# Editing a nanobody against a sigma-70 family sigma factor

The starting design is a nanobody (VHH) that lies across a largely helical surface of a bacterial sigma-70 family RNA polymerase sigma factor, engaging it mainly through CDR1 and CDR3. The target sequence may represent only one domain of the protein. All structures here are models, and every statement about binding rests on a computed assessment of the interface, not on an experiment.

Target sequence: MSADVTANPPAREDTPESTDAVVDRVVVQQTLDQLGPPQDEILRMAYTEDLPLKTIAERLDMPLGTVKSHIHRGLARMRKSLEVHND

Starting nanobody: QVQLQESGGGLVQAGGSLRLSCAASGRTSILRAMGWFRQAPGKEREFVAAVRLSDGRTYYADSVKGRFTISRDNAKNTVFLQMNSLKPEDTAVYYCAGFLINIGLSLGENAAYWGKGTQVTVSS

Here is the predicted structure of the unmutated complex.
């Protein structure tokens, strides 16, 4: 899949986004900020950059199992935070 | 707040087909993937299929490969599960799941949102 080469920079600038989509992005970023290290960096790589698990582990020089554990805990925290803010 | 609503379940004879739909509403733009899990009576919920919303890449449990096809609509807020060559062992409540990240889509604990489920019953 080669979509990556033509990644989004001009299309996102040229295409109007809905107010709801803009607000959703802000809420997720705030939730990520609240996680704190190292989960904030790990979940930002997973969510915002959409990086695969192996890439995250390699970039952070972190054992794969440790990254998985942080993702599990970080996702639980994100879900809880998003449920409170969304409800 | 993301809500997931399944539809399309029912009773079908072995060898038949059903098409399930799951519509996401609310803050759907936060989702990165959607998928299907199922739970038969007395068994744990198990992975069936998932699709990445950005590029449409699909994942399947071995037990359904070649028989089930997951797809998404153009708006990326509805996913479908085409179930062909159904067997009695496919009988279960089928749950739609929504994911915030594309990691571990076969793991129910990685799902952030769940639908209420739709019953599929395959008679012999």
């Amino acid at each position: 899949m080669s979509a990556d080469v033509t990644a989004n920079p001009p299309a996102r600038e040229d295409t109007p986004e809905s107010t709801d989509a803009v607000v959703d992005r802000v809420v997720v970023q705030q939730t990520l900020d609240q996680l704190g290290p190292p989960q904030d960096e790990i979940l930002r790589m997973a969510y915002t950059e959409d990086l695969p698990l192996k890439t995250i582990a390699e970039r952070l020089d972190m054992p794969l199992g440790t990254v998985k554990s942080h993702i599990h805990r970080g996702l639980a925290r994100m879900r809880k935070s998003l449920e409170v803010h969304n409800d | 707040q993301v809500q997931l609503q399944e539809s399309g379940g029912g009773l079908v004879q072995a060898g038949g087909s059903l098409r399930l739909s799951c519509a996401a509403s609310g803050r759907t733009s936060i989702l990165r993937a959607m998928g299907w899990f199922r739970q038969a009576p007395g068994k744990e919920r198990e992975f069936v299929a998932a699709v990445r919303l950005s590029d449409g890449r699909t994942y399947y449990a071995d037990s359904v490969k070649g028989r089930f096809t997951i797809s998404r609509d153009n708006a990326k807020n509805t996913v479908f599960l085409q179930m062909n060559s159904l067997k009695p062992e496919d009988t279960a409540v089928y749950y739609c799941a929504g994911f915030l990240i594309n990691i571990g889509l076969s793991l129910g604990e990685n799902a952030a949102y769940w639908g209420k489920g739709t019953q599929v019953t395959v008679s012999s």

Residues are numbered sequentially along each chain, without an antibody numbering scheme. In CDR1, Arg27 forms a salt bridge with target Asp24, Ser29 hydrogen-bonds to the same residue, and Ile30 rests on target Asp24 and Val28. The backbone of Ile30 hydrogen-bonds to target Tyr47, while Arg32 lies against that tyrosine and bonds to its backbone.

In CDR3, Leu100, Ile101 and Ile103 cover a mostly nonpolar patch formed by target Ala46, Tyr47, Leu53, Ile71, Leu75, Met78 and Leu82. Asn102 hydrogen-bonds to target Asp50, and Glu109, Asn110 and Ala112 meet target His72, Leu75 and Arg79, respectively. Framework Gln1 reaches target Asn86.

Each step edits the parent sequence, meaning the best design so far, and is compared with it.

## Step 1: R32H + L100T

With R32H + L100T, predicted binding is sharply reduced, and the starting design remains the parent sequence. The variant has no reliable pose, so its contacts cannot be read. Histidine has less reach than the arginine that bonded to the backbone of target Tyr47, and threonine offers less nonpolar surface than leucine to target Met78 and Leu82. Either change could be responsible.

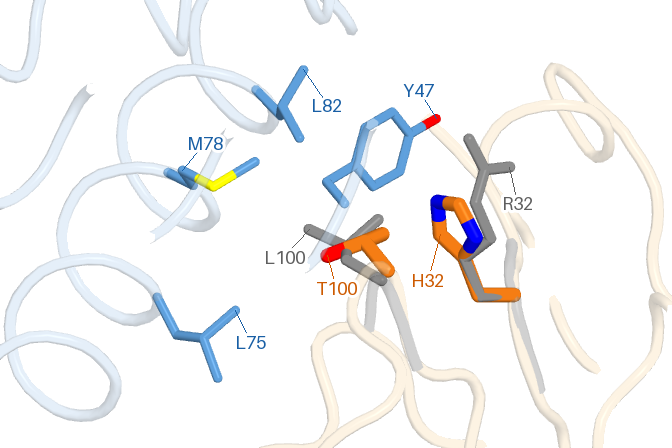
R32H + L100T laid onto the parent's pose near target Tyr47, Leu75, Met78 and Leu82, with old side chains in gray, new ones in orange and target residues in blue. Throughout, dashed lines are the polar contacts of just the one model drawn; only those that persist from model to model count as bonds in the text.

## Step 2: R32K + L100R

The pair R32K + L100R comes out far behind in the prediction and is discarded. Again, no pose can be trusted. Lysine keeps the positive charge at binder position 32 but lacks the flat guanidinium group that can both lie against a ring and donate hydrogen bonds. Arginine at 100 brings a charge to a site that faced nonpolar target residues. The two effects cannot be separated.

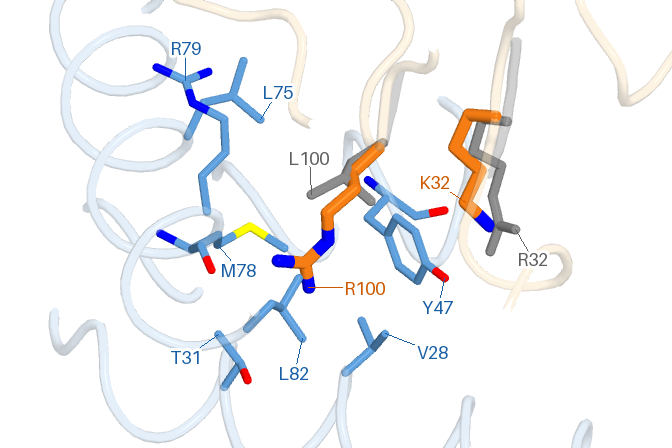
R32K + L100R laid onto the parent's pose near target Tyr47, Leu75, Met78, Arg79 and Leu82.

## Step 3: N110W

The predicted effect of N110W, in CDR3, is negative, and the parent sequence stays. Where asparagine touched only target Leu75, tryptophan spreads over Lys68, Ile71, His72 and Leu75. However, the pose shifts: binder Ile30 picks up target Leu82, but Gln1 loses target Asn86 and Ile103 loses target Ile71. The large indole may fit only by displacing the nanobody, offsetting its broader contact.

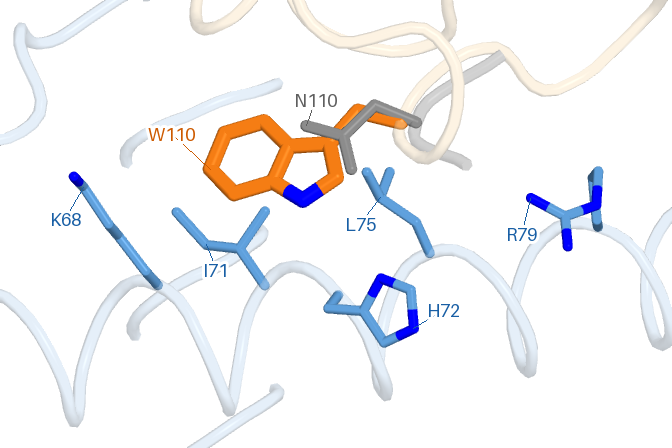
N110W beside target Lys68, Ile71, His72, Leu75 and Arg79.

## Step 4: R32Q

R32Q alone makes the modelled interaction much weaker and is not kept. The model no longer settles on a dependable pose. Glutamine can donate hydrogen bonds, but it is shorter than arginine and uncharged, and apparently cannot replace it against target Tyr47. Changing this CDR1 residue is thus enough for a large predicted loss, which leaves the effect of the earlier Leu100 edits unresolved.

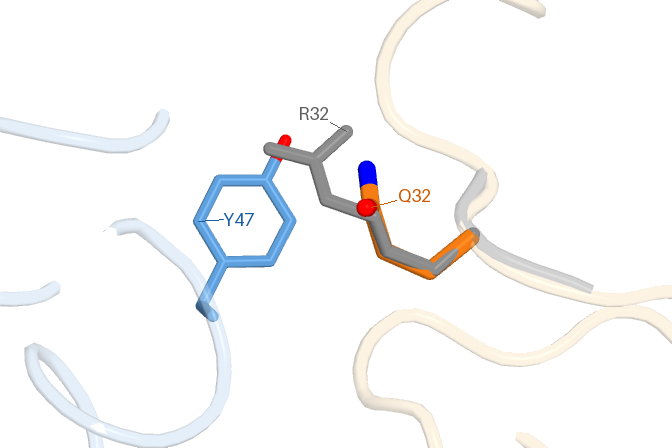
R32Q laid onto the parent's pose next to target Tyr47.

## Step 5: N110Y

N110Y is predicted to bind better, and this variant becomes the parent sequence. Tyrosine rests on target Ile71, whereas asparagine touched Leu75. Binder Ile103 gives up its own contact with Ile71, and Gln1 loses its hydrogen bond to target Asn86. A plausible reading is that a single aromatic ring suits this nonpolar stretch of helix while avoiding the shift in pose seen with tryptophan.

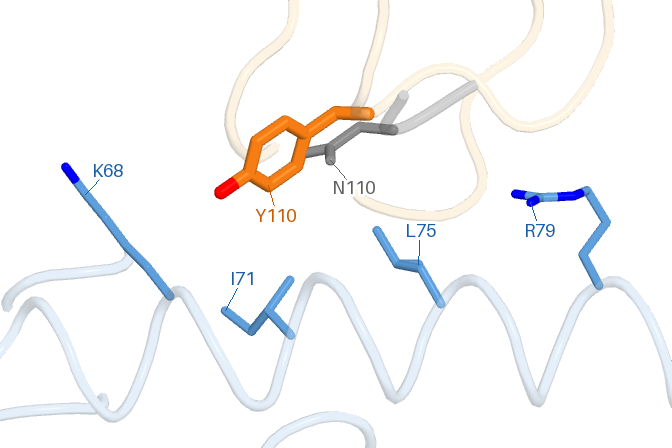
N110Y beside target Lys68, Ile71, Leu75 and Arg79.

## Step 6: T28S + N102Q

Predicted binding falls steeply with T28S + N102Q, and neither edit is carried forward. In CDR1, Thr28 only grazed target Asp24, and serine makes no consistent contact. In CDR3, Gln102 hydrogen-bonds to target Asp50 just as asparagine did. These small differences do not explain so large a loss, and it cannot be assigned to either edit.

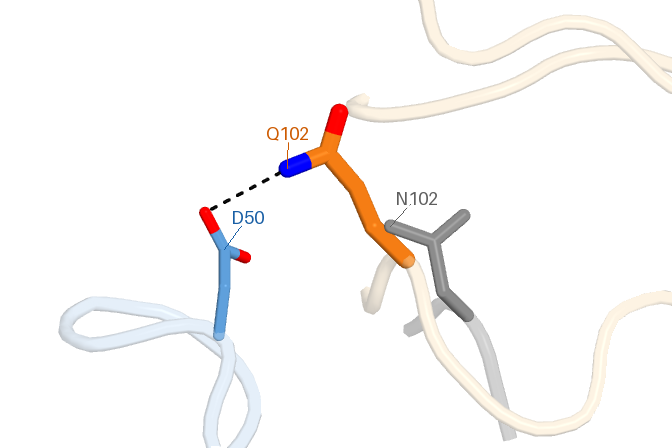
N102Q next to target Asp50.

## Step 7: R27K

R27K weakens the modelled interaction, so Arg27 stays. In the parent sequence, this CDR1 arginine forms a salt bridge with target Asp24 and a hydrogen bond to the backbone of target Leu82. Lysine touches target Asp24 and Asn86 but makes neither bond. Positive charge alone seems insufficient, probably because the branched guanidinium can engage separate partners at once.

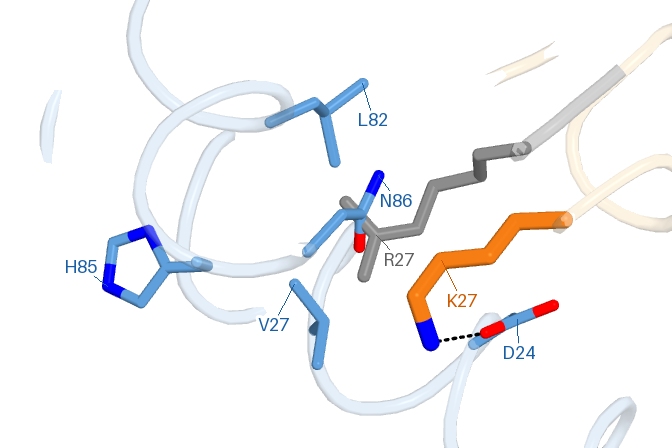
R27K among target Asp24, Val27, Leu82, His85 and Asn86.

## Step 8: Y110N + A112D

The combination Y110N + A112D comes out behind in the prediction and is dropped. Returning to asparagine at binder position 110 removes the packing on target Ile71 and leaves no stable contact there. Asp112 stays against target Arg79 and adds a salt bridge to it, while binder Asn102 gains packing on target Asp50. The new charge pair apparently does not make up for losing the ring, although the aspartate's own effect is not isolated.

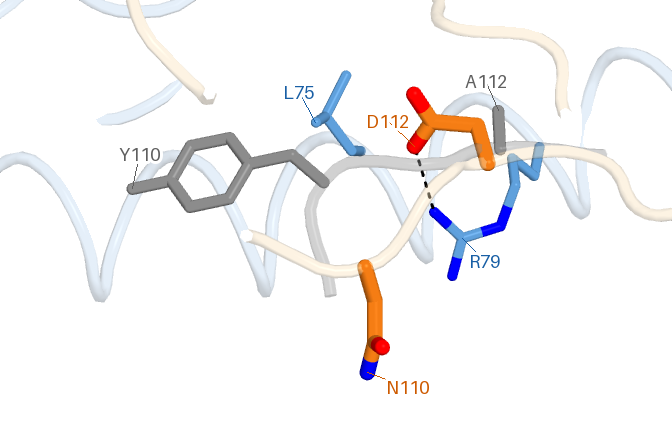
Y110N + A112D near target Leu75 and Arg79, with the old binder laid onto the new pose.

## Step 9: S29N + E109A

Predicted binding is improved by S29N + E109A, and both edits enter the parent sequence. Binder Ser29 offered a hydrogen bond to target Asp24. Asparagine keeps it, adds another through its backbone, and packs against target Ala21 and Asp24. At binder position 109, glutamate and alanine alike only brush target His72. The visible change is in CDR1, but this step alone cannot divide the credit.

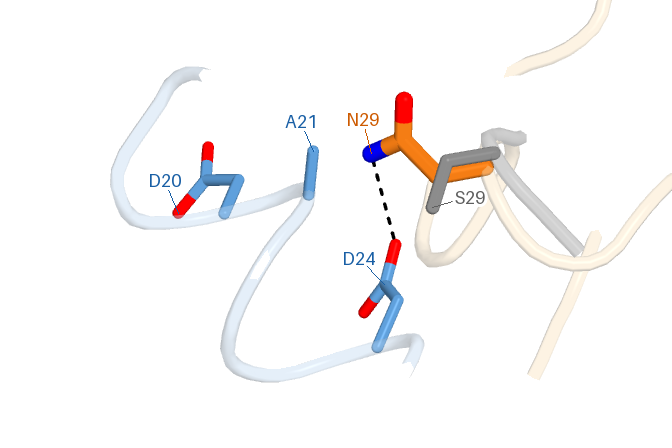
S29N beside target Asp20, Ala21 and Asp24.

## Step 10: A111D + A112E

For A111D + A112E, the predicted effect is strongly negative, and the parent sequence is retained. Binder Ala111 had no consistent target contact, and Ala112 lay against target Arg79. Acidic residues might seem a natural match for that arginine, yet the variant yields no credible pose. Adjacent carboxylates may disturb CDR3 or be costly to shield from water near target Leu75, though neither idea can be checked here.

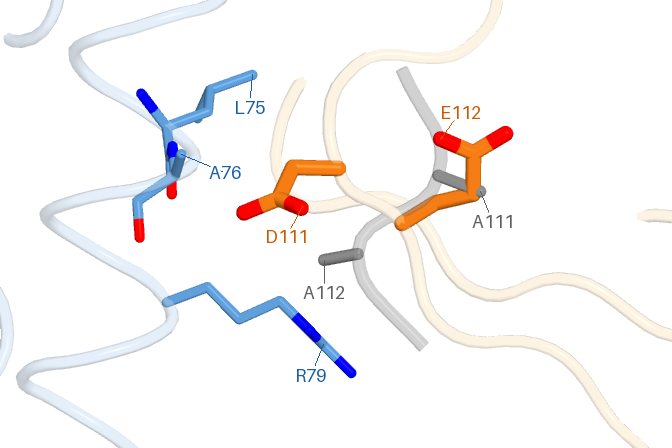
A111D + A112E near target Leu75, Ala76 and Arg79.

## Step 11: N29S

The reversion N29S is predicted to bind worse, so Asn29 is kept. Serine still touches and hydrogen-bonds to target Asp24, but the backbone hydrogen bond and the packing on target Ala21 disappear. Because binder Ala109 remains in place, this comparison isolates a benefit from asparagine, whose longer side chain probably seats CDR1 more closely against the helix.

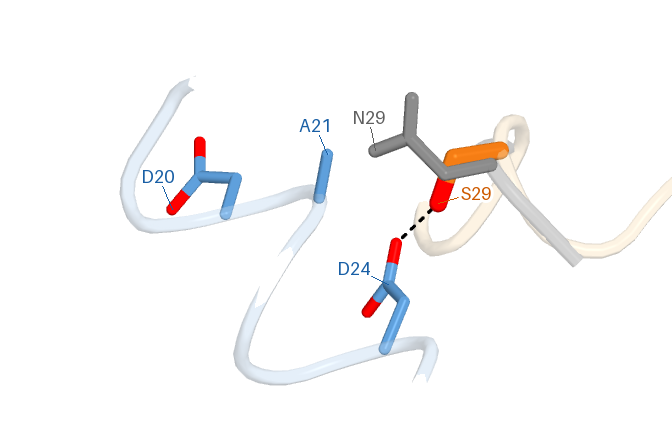
N29S beside target Asp20, Ala21 and Asp24.

## Step 12: R32T

With R32T, the modelled interaction gets far weaker, and the edit is set aside. In the parent sequence, Arg32 packs against target Tyr47 and hydrogen-bonds to both its backbone and its side chain. Threonine is probably too short to do the same, and the pose becomes too uncertain to interpret. As with glutamine, a neutral polar group appears to be no substitute.

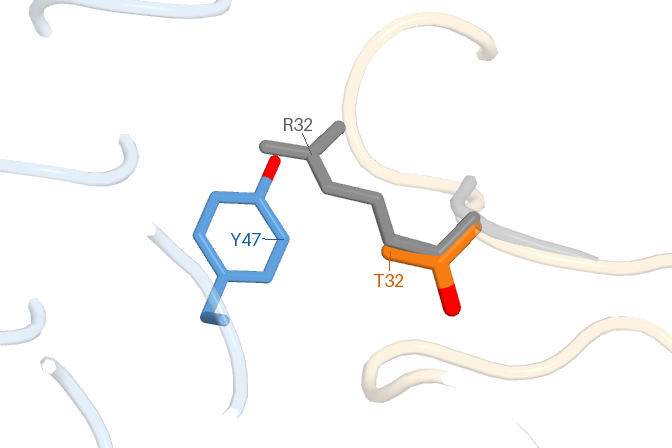
R32T laid onto the parent's pose next to target Tyr47.

## Step 13: I30A

I30A greatly reduces predicted binding and is not adopted. Binder Ile30 packed on target Asp24 and Val28, with its backbone bonded to Tyr47, whereas alanine contacts only target Leu82.

The changes extend beyond the edited site. Binder Arg27 loses target Val27, Arg32 loses its bond to the Tyr47 backbone, and Leu100 loses target Leu75. New contacts from binder Gln1 and Arg27 to target Leu82, and from binder Arg52 to target Asp50, do not compensate. The bulk of isoleucine likely holds CDR1 in register.

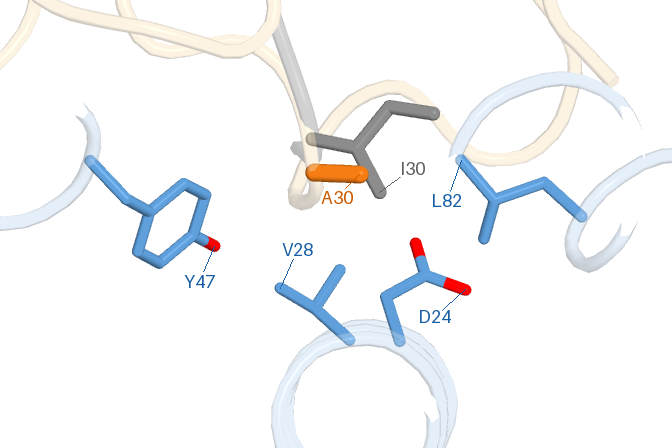
I30A among target Asp24, Val28, Tyr47 and Leu82.

## Step 14: A112T

A112T comes out ahead in the prediction and joins the parent sequence. Threonine packs against target Arg79, as alanine did. The gains appear elsewhere in CDR3, where Leu100 now contacts target Tyr47 and Tyr110 adds target Leu75. A slightly larger, neutral, branched side chain may settle the loop against the nonpolar patch.

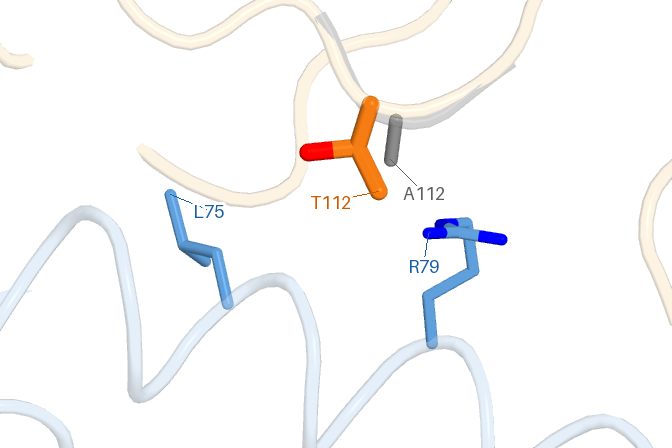
A112T beside target Leu75 and Arg79.

## Step 15: I101L

Predicted binding is much reduced by I101L, leaving the parent sequence as it is. Leucine in this CDR3 position keeps target Tyr47 and Leu75 but exchanges Ala46 for Leu43, and the pose moves. Binder Gln1 switches from target Asn86 to Glu83, Arg27 loses target Val27, and Asn29 loses its backbone bond to target Asp24. Since the two isomers are equal in size and similarly hydrophobic, the position of the branch is the likely cause.

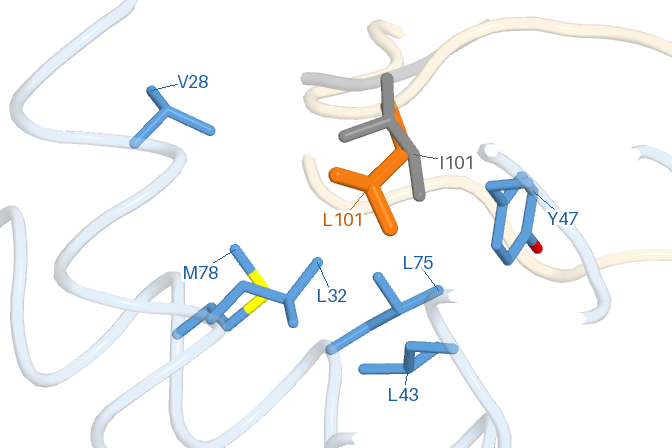
I101L among target Val28, Leu32, Leu43, Tyr47, Leu75 and Met78, with the old binder laid onto the new pose.

## Step 16: I103P + Y110F

The variant carrying I103P + Y110F is predicted to bind far worse and is discarded. Binder Ile103 rested on target Leu53, while proline makes no lasting contact. Phe110 keeps tyrosine's contacts with target Ile71, His72 and Leu75 and adds Leu53 and Lys68, in a shifted pose. Proline may distort CDR3, or the tyrosine hydroxyl may matter, but the paired edits cannot distinguish these possibilities.

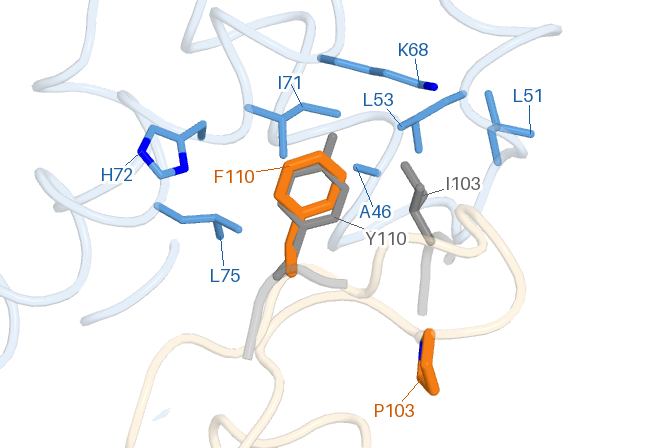
I103P + Y110F among target Ala46, Leu51, Leu53, Lys68, Ile71, His72 and Leu75.

## The final design

The best design overall is the one from step 14, carrying S29N + E109A + N110Y + A112T. It is predicted to bind far better than the start, and its interface is modelled with confidence.

Final nanobody: QVQLQESGGGLVQAGGSLRLSCAASGRTNILRAMGWFRQAPGKEREFVAAVRLSDGRTYYADSVKGRFTISRDNAKNTVFLQMNSLKPEDTAVYYCAGFLINIGLSLGAYATYWGKGTQVTVSS

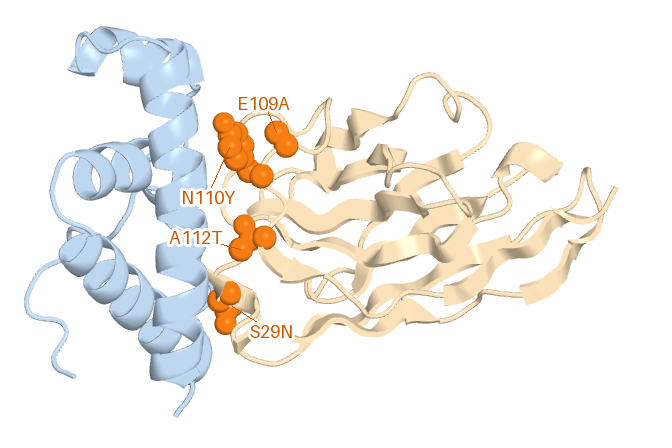
The whole final complex, with the target in pale blue, the binder in pale orange and side chains that differ from the start as orange spheres.

## What the predictions favor

In CDR1, the predictions favor arginine at 27 and asparagine at 29 around target Asp24, isoleucine at 30 against target Val28, and arginine at 32 against target Tyr47. Every variant lacking Arg32 loses a reliable pose.

In CDR3, they favor closely fitted nonpolar side chains, particularly isoleucine at 101 against target Ala46, Tyr47 and Leu75. Tyrosine at 110 suits target Ile71, His72 and Leu75, and neutral threonine at 112 suits target Arg79. Leu100 on target Tyr47 and Leu75, Asn102 on Asp50 and Ile103 on Leu53 are worth retaining, although each was changed only alongside another edit. Ala109 has no demonstrated benefit of its own.

The predictions argue against shrinking Ile30, oversizing position 110 with tryptophan, or placing acidic residues at both 111 and 112. They also disfavor the seemingly conservative R27K and I101L, which suggests that this target calls for the exact shape of a side chain as much as its charge or hydrophobicity.